The target is a DUF4864 domain-containing protein from Paracoccaceae.

Target sequence: MQVILRAIVLLTLMWPVQATADEAAAREVIQSQLDAFQRDDFEEAFTYASPTIKGLFGTPDRFGQMVMNGYPMIWRPSASRFGVGEPDGDAWIQRVIFEDLRGRTHVAEYTLIETDEGWQINGVTLLPNTGVGT

Starting nanobody sequence: EVQLVESGGGVVQPGGSLRLSCAASGFTLSEYYMLWYRQAAGIERELIAVITENGNPFYVDSVKGRFTISRDNSENTMYLQMNSLRAEDTGLYYCATLRFSSRRDNFVWGQGTLVTVSS

This is the structural model for those sequences.
């Protein structure tokens, strides 16, 4: 009985109250774009971008060149994992931790917004490097 | 408050050079994407160059090898060095920054500076 009660309390406390439908949707959009980058499918990857990002680059090919040249750790990481996610007004802010091919750790902060077409990526910024590997 | 001011536009002969400046105030430009766009008459504004927060440049094919984007973090200013200018480079040149926010429109734009390439 005590072990069952402790397990119930731990499961209740560990139940992902912070893992909302918004967080799950945001993570799925990011993962889908990362998977598209693995296939060099920039046409698909561009569909996950917000109207603002689509307007910035205009075409999937220009978007893809920006990603390959400016964010090689996002285009071809050796590893990735989700970090802290949190709401910010109507947006969702999601951190993703990437390891590049040289073993260096990068933290990217994704800003997602909800549009008529679902959640879309409205921006990505690399956070300052703290100098610590994974 | 966030503001971008372009300068350095003017009239130049084909084959000439021009250096545009984009002074930023109200934010640290090295924390954001900084961008150059141009707009010729009757055409939509087109991206020509980007410098990422990491300092990595990107150029569209029409300007690659002729234009160089750079920044001076101590002056909080971005530059576009334009060499081997052609008549088709004539247009209004805007700098912009990409600000991440909950809003759909997360760009901040300058007012533009006119470049005219003519003999």
């Amino acid at each position: 009985m005590q072990v069952i009660l402790r397990a119930i309390v731990l499961l209740t406390l560990m139940w992902p109250v912070q893992a909302t439908a918004d967080e799950a949707a945001a993570r799925e959009v990011i993962q889908s774009q990362l998977d598209a980058f693995q296939r060099d499918d920039f046409e698909e990857a561009f569909t996950y971008a917000s109207p603002t990002i689509k307007g910035l680059f205009g075409t999937p090919d220009r978007f893809g060149q920006m990603v390959m040249n400016g964010y090689p750790m996002i285009w071809r990481p050796s590893a990735s994992r989700f970090g802290v996610g949190e709401p910010d007004g109507d947006a969702w802010i999601q951190r993703v931790i990437f390891e590049d091919l040289r073993g260096r750790t990068h933290v990217a902060e994704y800003t997602l917004i909800e549009t008529d077409e679902g959640w879309q990526i409205n921006g990505v910024t690399l956070l300052p490097n703290t100098g610590v590997g994974t | 408050e966030v503001q971008l001011v372009e300068s350095g536009g003017g009239v130049v002969q084909p084959g000439g050079s021009l250096r545009l400046s984009c002074a930023a105030s109200g934010f640290t430009l090295s924390e954001y994407y900084m961008l150059w766009y141009r707009q010729a008459a009757g055409i939509e504004r087109e991206l020509i160059a980007v410098i990422t927060e990491n300092g990595n440049p990107f150029y569209v094919d029409s300007v690659k090898g002729r234009f160089t984007i750079s920044r001076d973090n101590s002056e909080n200013t971005m530059y576009l060095q334009m060499n081997s200018l052609r008549a088709e480079d004539t247009g209004l040149y805007y700098c912009a920054t990409l600000r991440f926010s909950s809003r759909r429109d997360n760009f901040v734009w300058g007012q533009g500076t006119l470049v005219t390439v003519s003999s």

All structures and binding outcomes described here are computed predictions, not measurements.

With the starting nanobody as the baseline, L35W+N106V sharply lowers predicted affinity. Originally, binder Leu35 in CDR1 rests against target Leu56, while Asn106 in CDR3 only grazes target Thr52 and Asn122. The mutant cannot be placed reliably on the target. Tryptophan may be too bulky at position 35, but neither substitution is tested alone, and both are dropped.

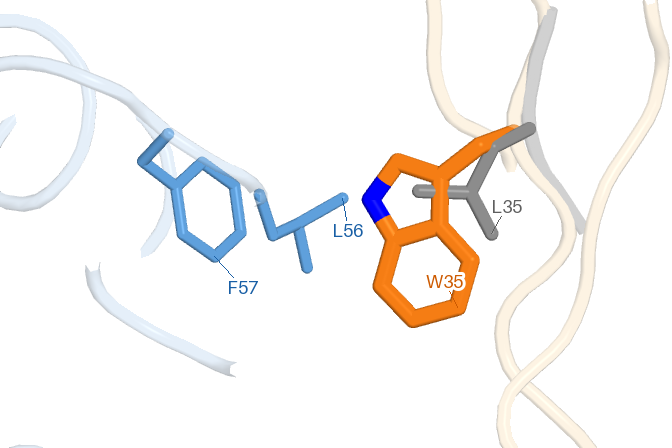
L35W is laid onto the earlier pose beside target Leu56 and Phe57, with the old side chain gray, the new one orange and target residues blue. Dashes in these pictures mark polar contacts in a single prediction; a bond that most other predictions lack is treated as absent in the text.

Relative to the baseline, L98H strengthens the modelled association. In CDR3, Leu98 lies against target Ile53, whereas histidine meets target Thr52, Leu56 and Asn122. Its flat, polar ring may better suit this partly polar site between helix and strand. Elsewhere, binder Tyr33 loses its hydrogen bond and packing with target Tyr71, which binder Thr52 now touches. Binder Asn56 and Ser102 gain hydrogen bonds to the target backbone at Gly70 and Asp88, respectively. This mutant becomes the baseline.

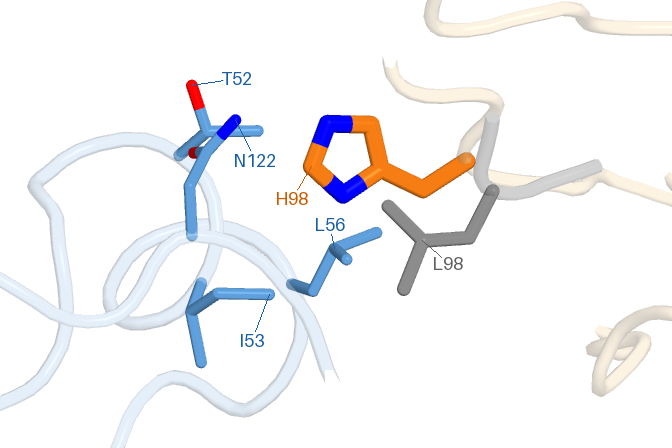
L98H is shown with target Thr52, Ile53, Leu56 and Asn122.

Predicted engagement of the target wanes greatly with H98D. The ring that met target Thr52, Leu56 and Asn122 is gone, and no dependable binding pose emerges. A short, charged carboxylate is probably costly to bury beside the target's hydrophobic Leu56. His98 stays.

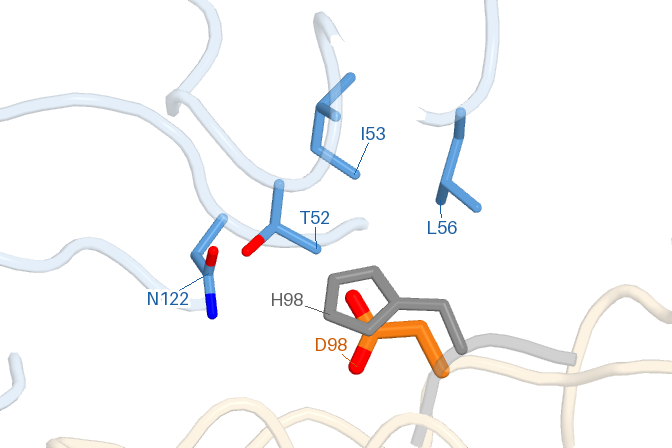
H98D is shown with target Thr52, Ile53, Leu56 and Asn122.

Against the L98H baseline, Y33F+F100P greatly raises predicted affinity. Binder residue 33 sheds its hydroxyl, keeps target Leu56 and adds Phe57, a sensible environment for a nonpolar ring. In CDR3, residue 100 keeps target Gly123 but exchanges Asn122 for Thr111, and proline may also stiffen the loop against these strands. Binder Phe58 gains target Arg62, while binder Leu35 leaves target Leu56. The credit cannot be divided between the substitutions, and both are carried forward.

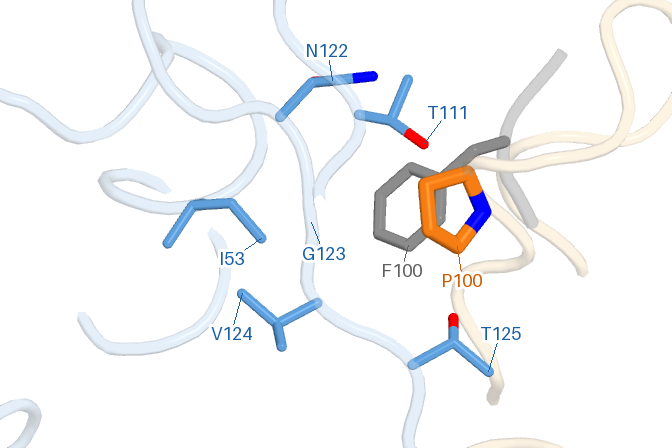
F100P is shown with target residues including Thr111, Asn122 and Gly123.

Relative to this new baseline, F58N+H98V severely weakens the computed association. In CDR2, Phe58 covers the helical target residues Arg62, Gln65 and Met66; asparagine instead hydrogen-bonds to the Gln65 backbone and touches Asn69. Binder Val98 keeps target Thr52 and Leu56 and adds Ile53, but lacks the hydrogen bond that His98 now makes to the Asn122 backbone. New bonds from the CDR3 backbone to target Asn122 and Thr52 apparently do not make up for losing the rings. The pair is discarded.

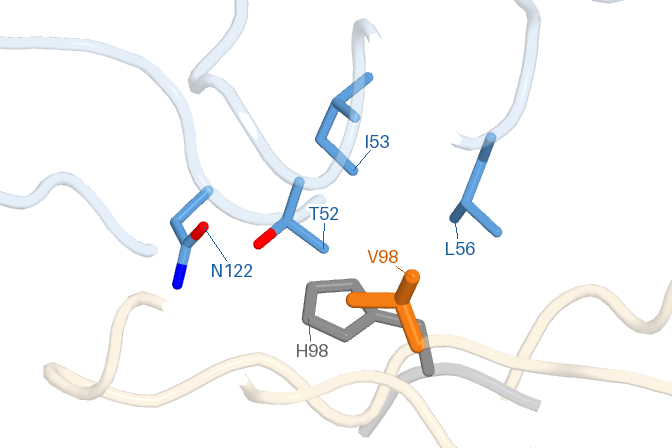
H98V is shown with target Thr52, Ile53, Leu56 and Asn122.

Modelled engagement by the T52F+N54G mutant declines. In CDR2, Thr52 touches target Gly70 and Tyr71, and phenylalanine extends that reach to Met66 and Asn69. Binder Gly54 gives up the faint contacts of Asn54. Meanwhile, binder Glu53 loses its hydrogen bond to the target Leu126 backbone, binder Leu47 leaves target Phe57, and binder Asn56 switches its backbone partner from target Gly70 to Asn69. The added packing seems to come at the neighbors' expense, and the baseline stands.

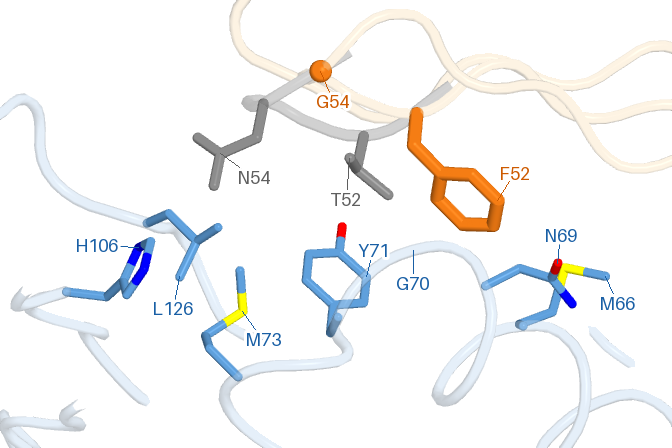
T52F+N54G is shown with target residues including Met66, Asn69, Gly70, Tyr71 and Leu126.

Compared with the baseline, the reversion H98L lowers expected affinity. Leucine lies against target Thr52, Ile53 and Leu56, but its side chain cannot hydrogen-bond to the Asn122 backbone. Binder Pro100 also loses target Thr111. This single substitution suggests that histidine supplies something hydrophobic packing cannot, and His98 is retained.

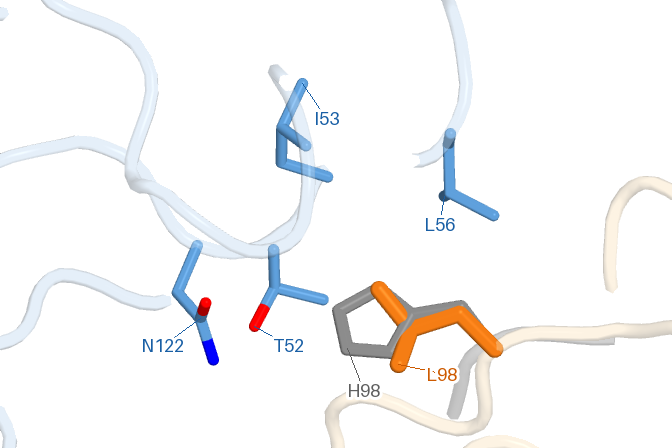
H98L is shown with target Thr52, Ile53, Leu56 and Asn122.

R103K does not appreciably alter the predicted association. Neither arginine nor lysine holds a lasting contact with the target from this CDR3 position, and the positive charge is conserved. The baseline keeps Arg103.

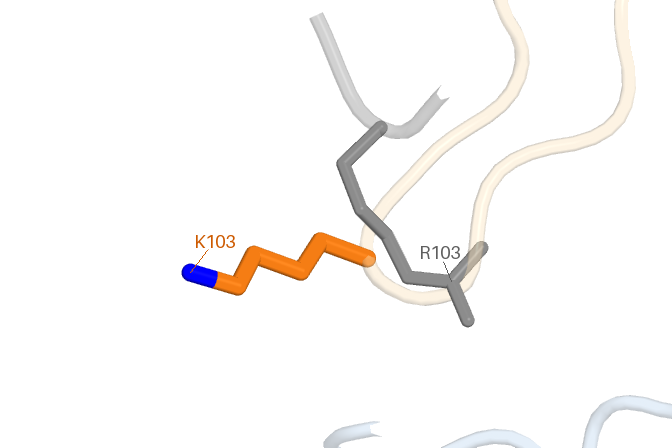
R103K is shown with the old binder laid onto the new pose and no target residue near enough to draw.

Computed engagement falls steeply with V50S+E53D. In CDR2, Val50 sits against target Met66, a contact that serine loses. Binder Glu53 hydrogen-bonds to target Tyr71 and the Leu126 backbone and packs along both residues and Thr125. Aspartate has the same charge but is a methylene shorter, and it merely brushes Thr125. Binder Phe33 also trades target Leu56 for Met66. Lost reach and lost hydrophobic contact may both contribute, and neither substitution is kept.

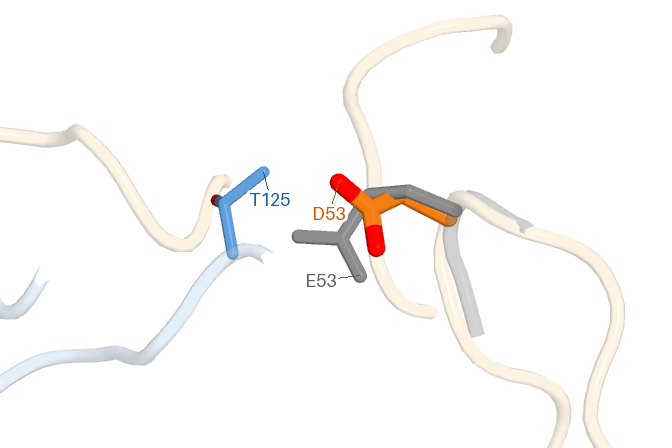
E53D is shown near target Thr125, with the old binder laid onto the new pose.

Against the same baseline, F33W+V50I greatly lowers predicted affinity. Binder Trp33 keeps target Leu56 but trades Phe57 for Ile53, while binder Ile50 touches target Phe57 as well as Met66. The pose shifts, and despite new contacts elsewhere, binder Thr52 leaves target Gly70 and Tyr71, and binder Glu53 loses its hydrogen bond to that tyrosine. Together the larger side chains probably push CDR2 out of position. The mutant is set aside.

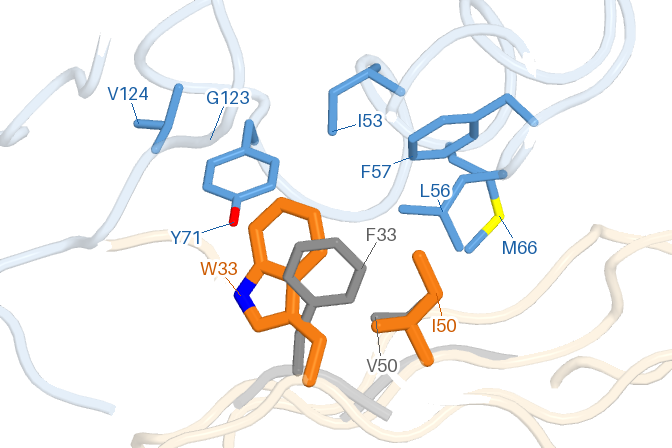
F33W+V50I is shown with target residues including Ile53, Leu56, Phe57, Met66 and Tyr71, with the old binder laid onto the new pose.

Relative to the baseline, P100R strongly weakens the modelled association. Proline rests on target Thr111 and Gly123, whereas arginine packs against and hydrogen-bonds to Thr111 and forms a salt bridge with target Glu109. These attractive-looking contacts do not explain the result. Loss of the fit at Gly123 or of the loop's shape might, and Pro100 remains.

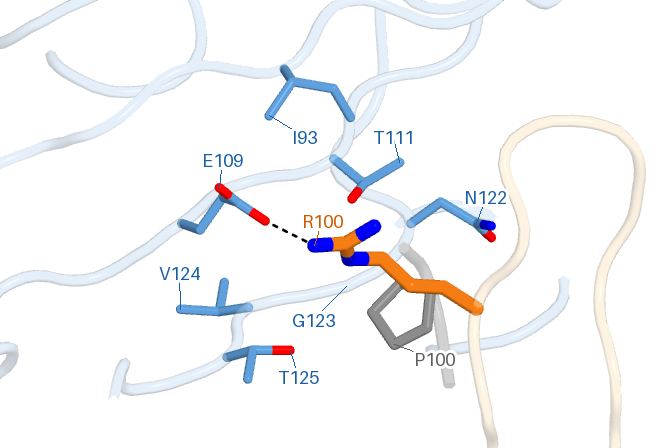
P100R is shown with target residues including Glu109, Thr111 and Gly123.

Predicted engagement intensifies with N54I+S101N. Binder Asn54 only skims target Met73, His106 and Leu126, but isoleucine settles against Leu126, pairing aliphatic side chains. Binder residue 101 stays peripheral, grazing target Thr111 before and both Asp88 and Thr111 afterward. The contacts point toward Ile54, although no mutant isolates it. Both substitutions enter the baseline.

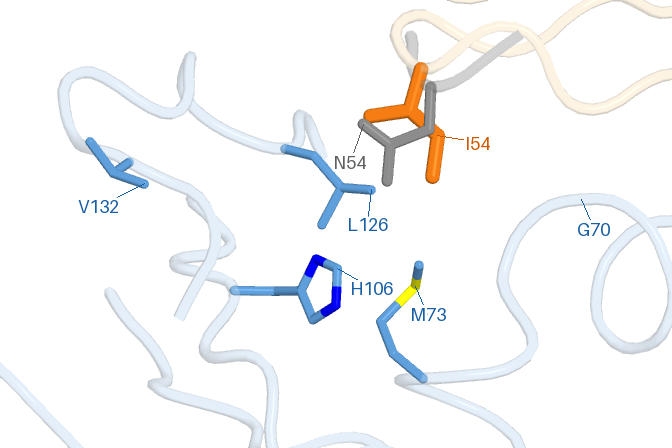
N54I is shown with target residues including Met73, His106 and Leu126.

With that mutant as the baseline, E53A sharply lowers computed affinity. Alanine cannot make glutamate's hydrogen bonds to target Tyr71 and the Leu126 backbone, and it scarcely reaches Leu126. Binder Leu35, Val50 and Ile54 also lose target Phe57, Met66 and Leu126, respectively, suggesting that Glu53 helps seat the surrounding surface. The substitution is rejected.

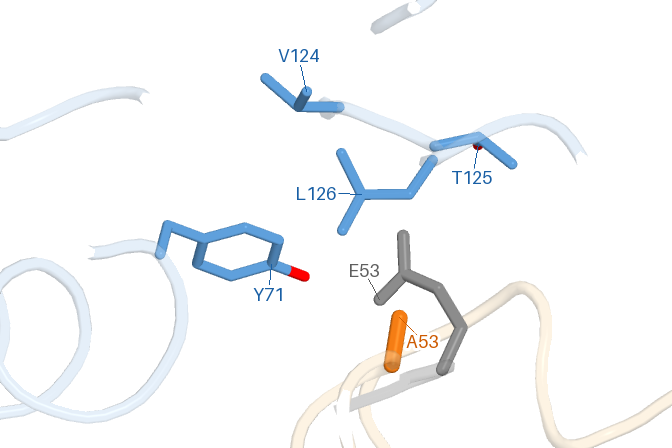
E53A is shown with target Tyr71, Val124, Thr125 and Leu126.

E53M greatly weakens the predicted association relative to the baseline. Methionine preserves the packing against target Tyr71, Thr125 and Leu126 but forms none of glutamate's hydrogen bonds. Binder Val50, Asn56 and Val60 also lose interactions with target Met66, Gly70 and Arg62, respectively. Filling the space appears insufficient without a polar tip, and Glu53 stays.

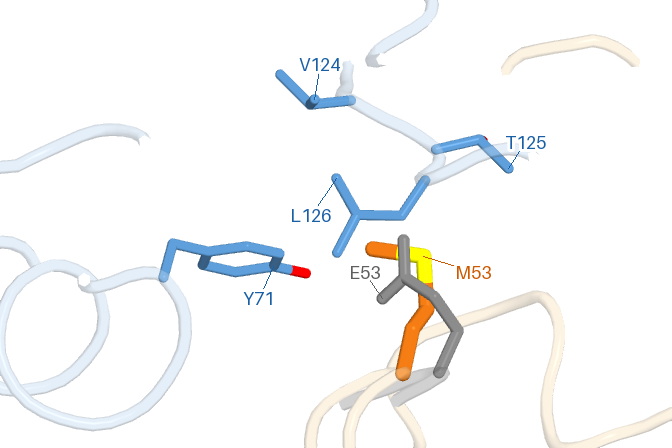
E53M is shown with target Tyr71, Val124, Thr125 and Leu126.

Modelled engagement by the N101R mutant persists essentially unchanged. Where asparagine hardly reaches target Asp88 and Thr111, arginine forms salt bridges with Asp88 and Glu109 and lies against Ile93 and Thr111. The cost of desolvating and ordering a long, charged side chain may cancel the benefit. Asn101 is kept.

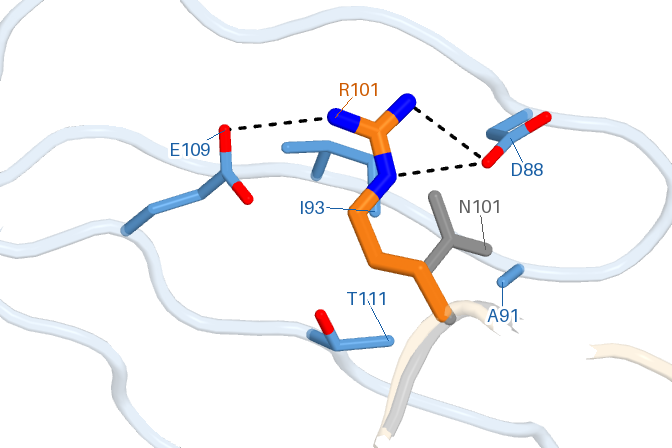
N101R is shown with target Asp88, Ala91, Ile93, Glu109 and Thr111.

Compared with the baseline, E53N lowers predicted affinity. Asparagine keeps the hydrogen bond to the target Leu126 backbone and the packing on Thr125 and Leu126, but loses Tyr71. Binder Val60 leaves target Arg62, although CDR1 and CDR3 gain contacts. Preserving part of glutamate's hydrogen bonding may explain why the penalty is milder than with alanine or methionine. The baseline is unchanged.

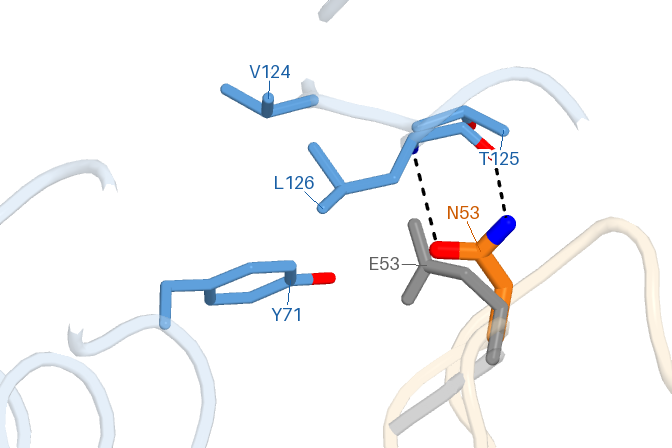
E53N is shown with target Tyr71, Val124, Thr125 and Leu126.

The highest-ranked design in the series carries Y33F+N54I+L98H+F100P+S101N. Its interface is modelled with confidence, and it is predicted to bind far better than the starting nanobody.

Final sequence: EVQLVESGGGVVQPGGSLRLSCAASGFTLSEYFMLWYRQAAGIERELIAVITEIGNPFYVDSVKGRFTISRDNSENTMYLQMNSLRAEDTGLYYCATHRPNSRRDNFVWGQGTLVTVSS

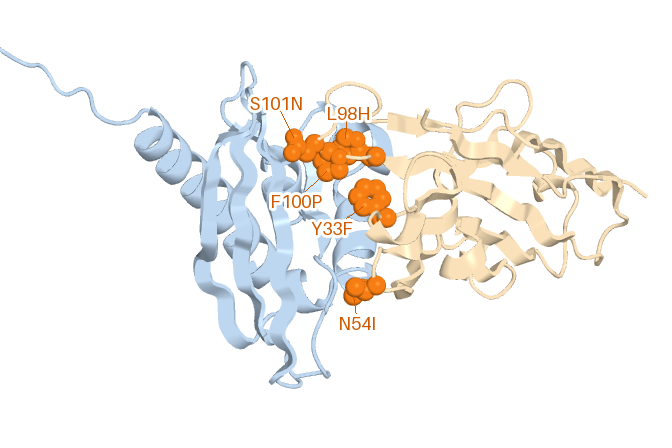
The whole final complex is shown with the target pale blue, the binder pale orange and the side chains that differ from the start as orange spheres.

For this target, the predictions favor a hydrophobic surface flanked by well-placed hydrogen bonds. The clearest preferences are at binder positions 53 and 98. Glutamate at 53 has the length and polarity to reach both target Tyr71 and the Leu126 backbone. Histidine at 98 packs against target Thr52 and Leu56 while bonding to the Asn122 backbone, and it outranks both leucine and aspartate.

Binder Phe33, Leu35, Leu47, Val50, Phe58, Val60 and Phe107 cover the target helices around Leu56, Phe57, Arg62 and Met66, while binder Tyr37 and Asn56 hydrogen-bond to the target backbone at Leu56 and Gly70. The favored design also has a small threonine at 52, an aliphatic residue at 54 and a compact proline at 100, though much of the evidence for these comes from paired substitutions.

The predictions argue against shortening Glu53, removing its polar tip or placing arginine at 100. Less directly, they disfavor tryptophan at 33 or 35, a bulky ring at 52, and small polar residues at 50 or 58. Added salt bridges to target Asp88 and Glu109 bring no predicted gain, so preserving the fit of the existing contacts appears to matter more than adding new ones.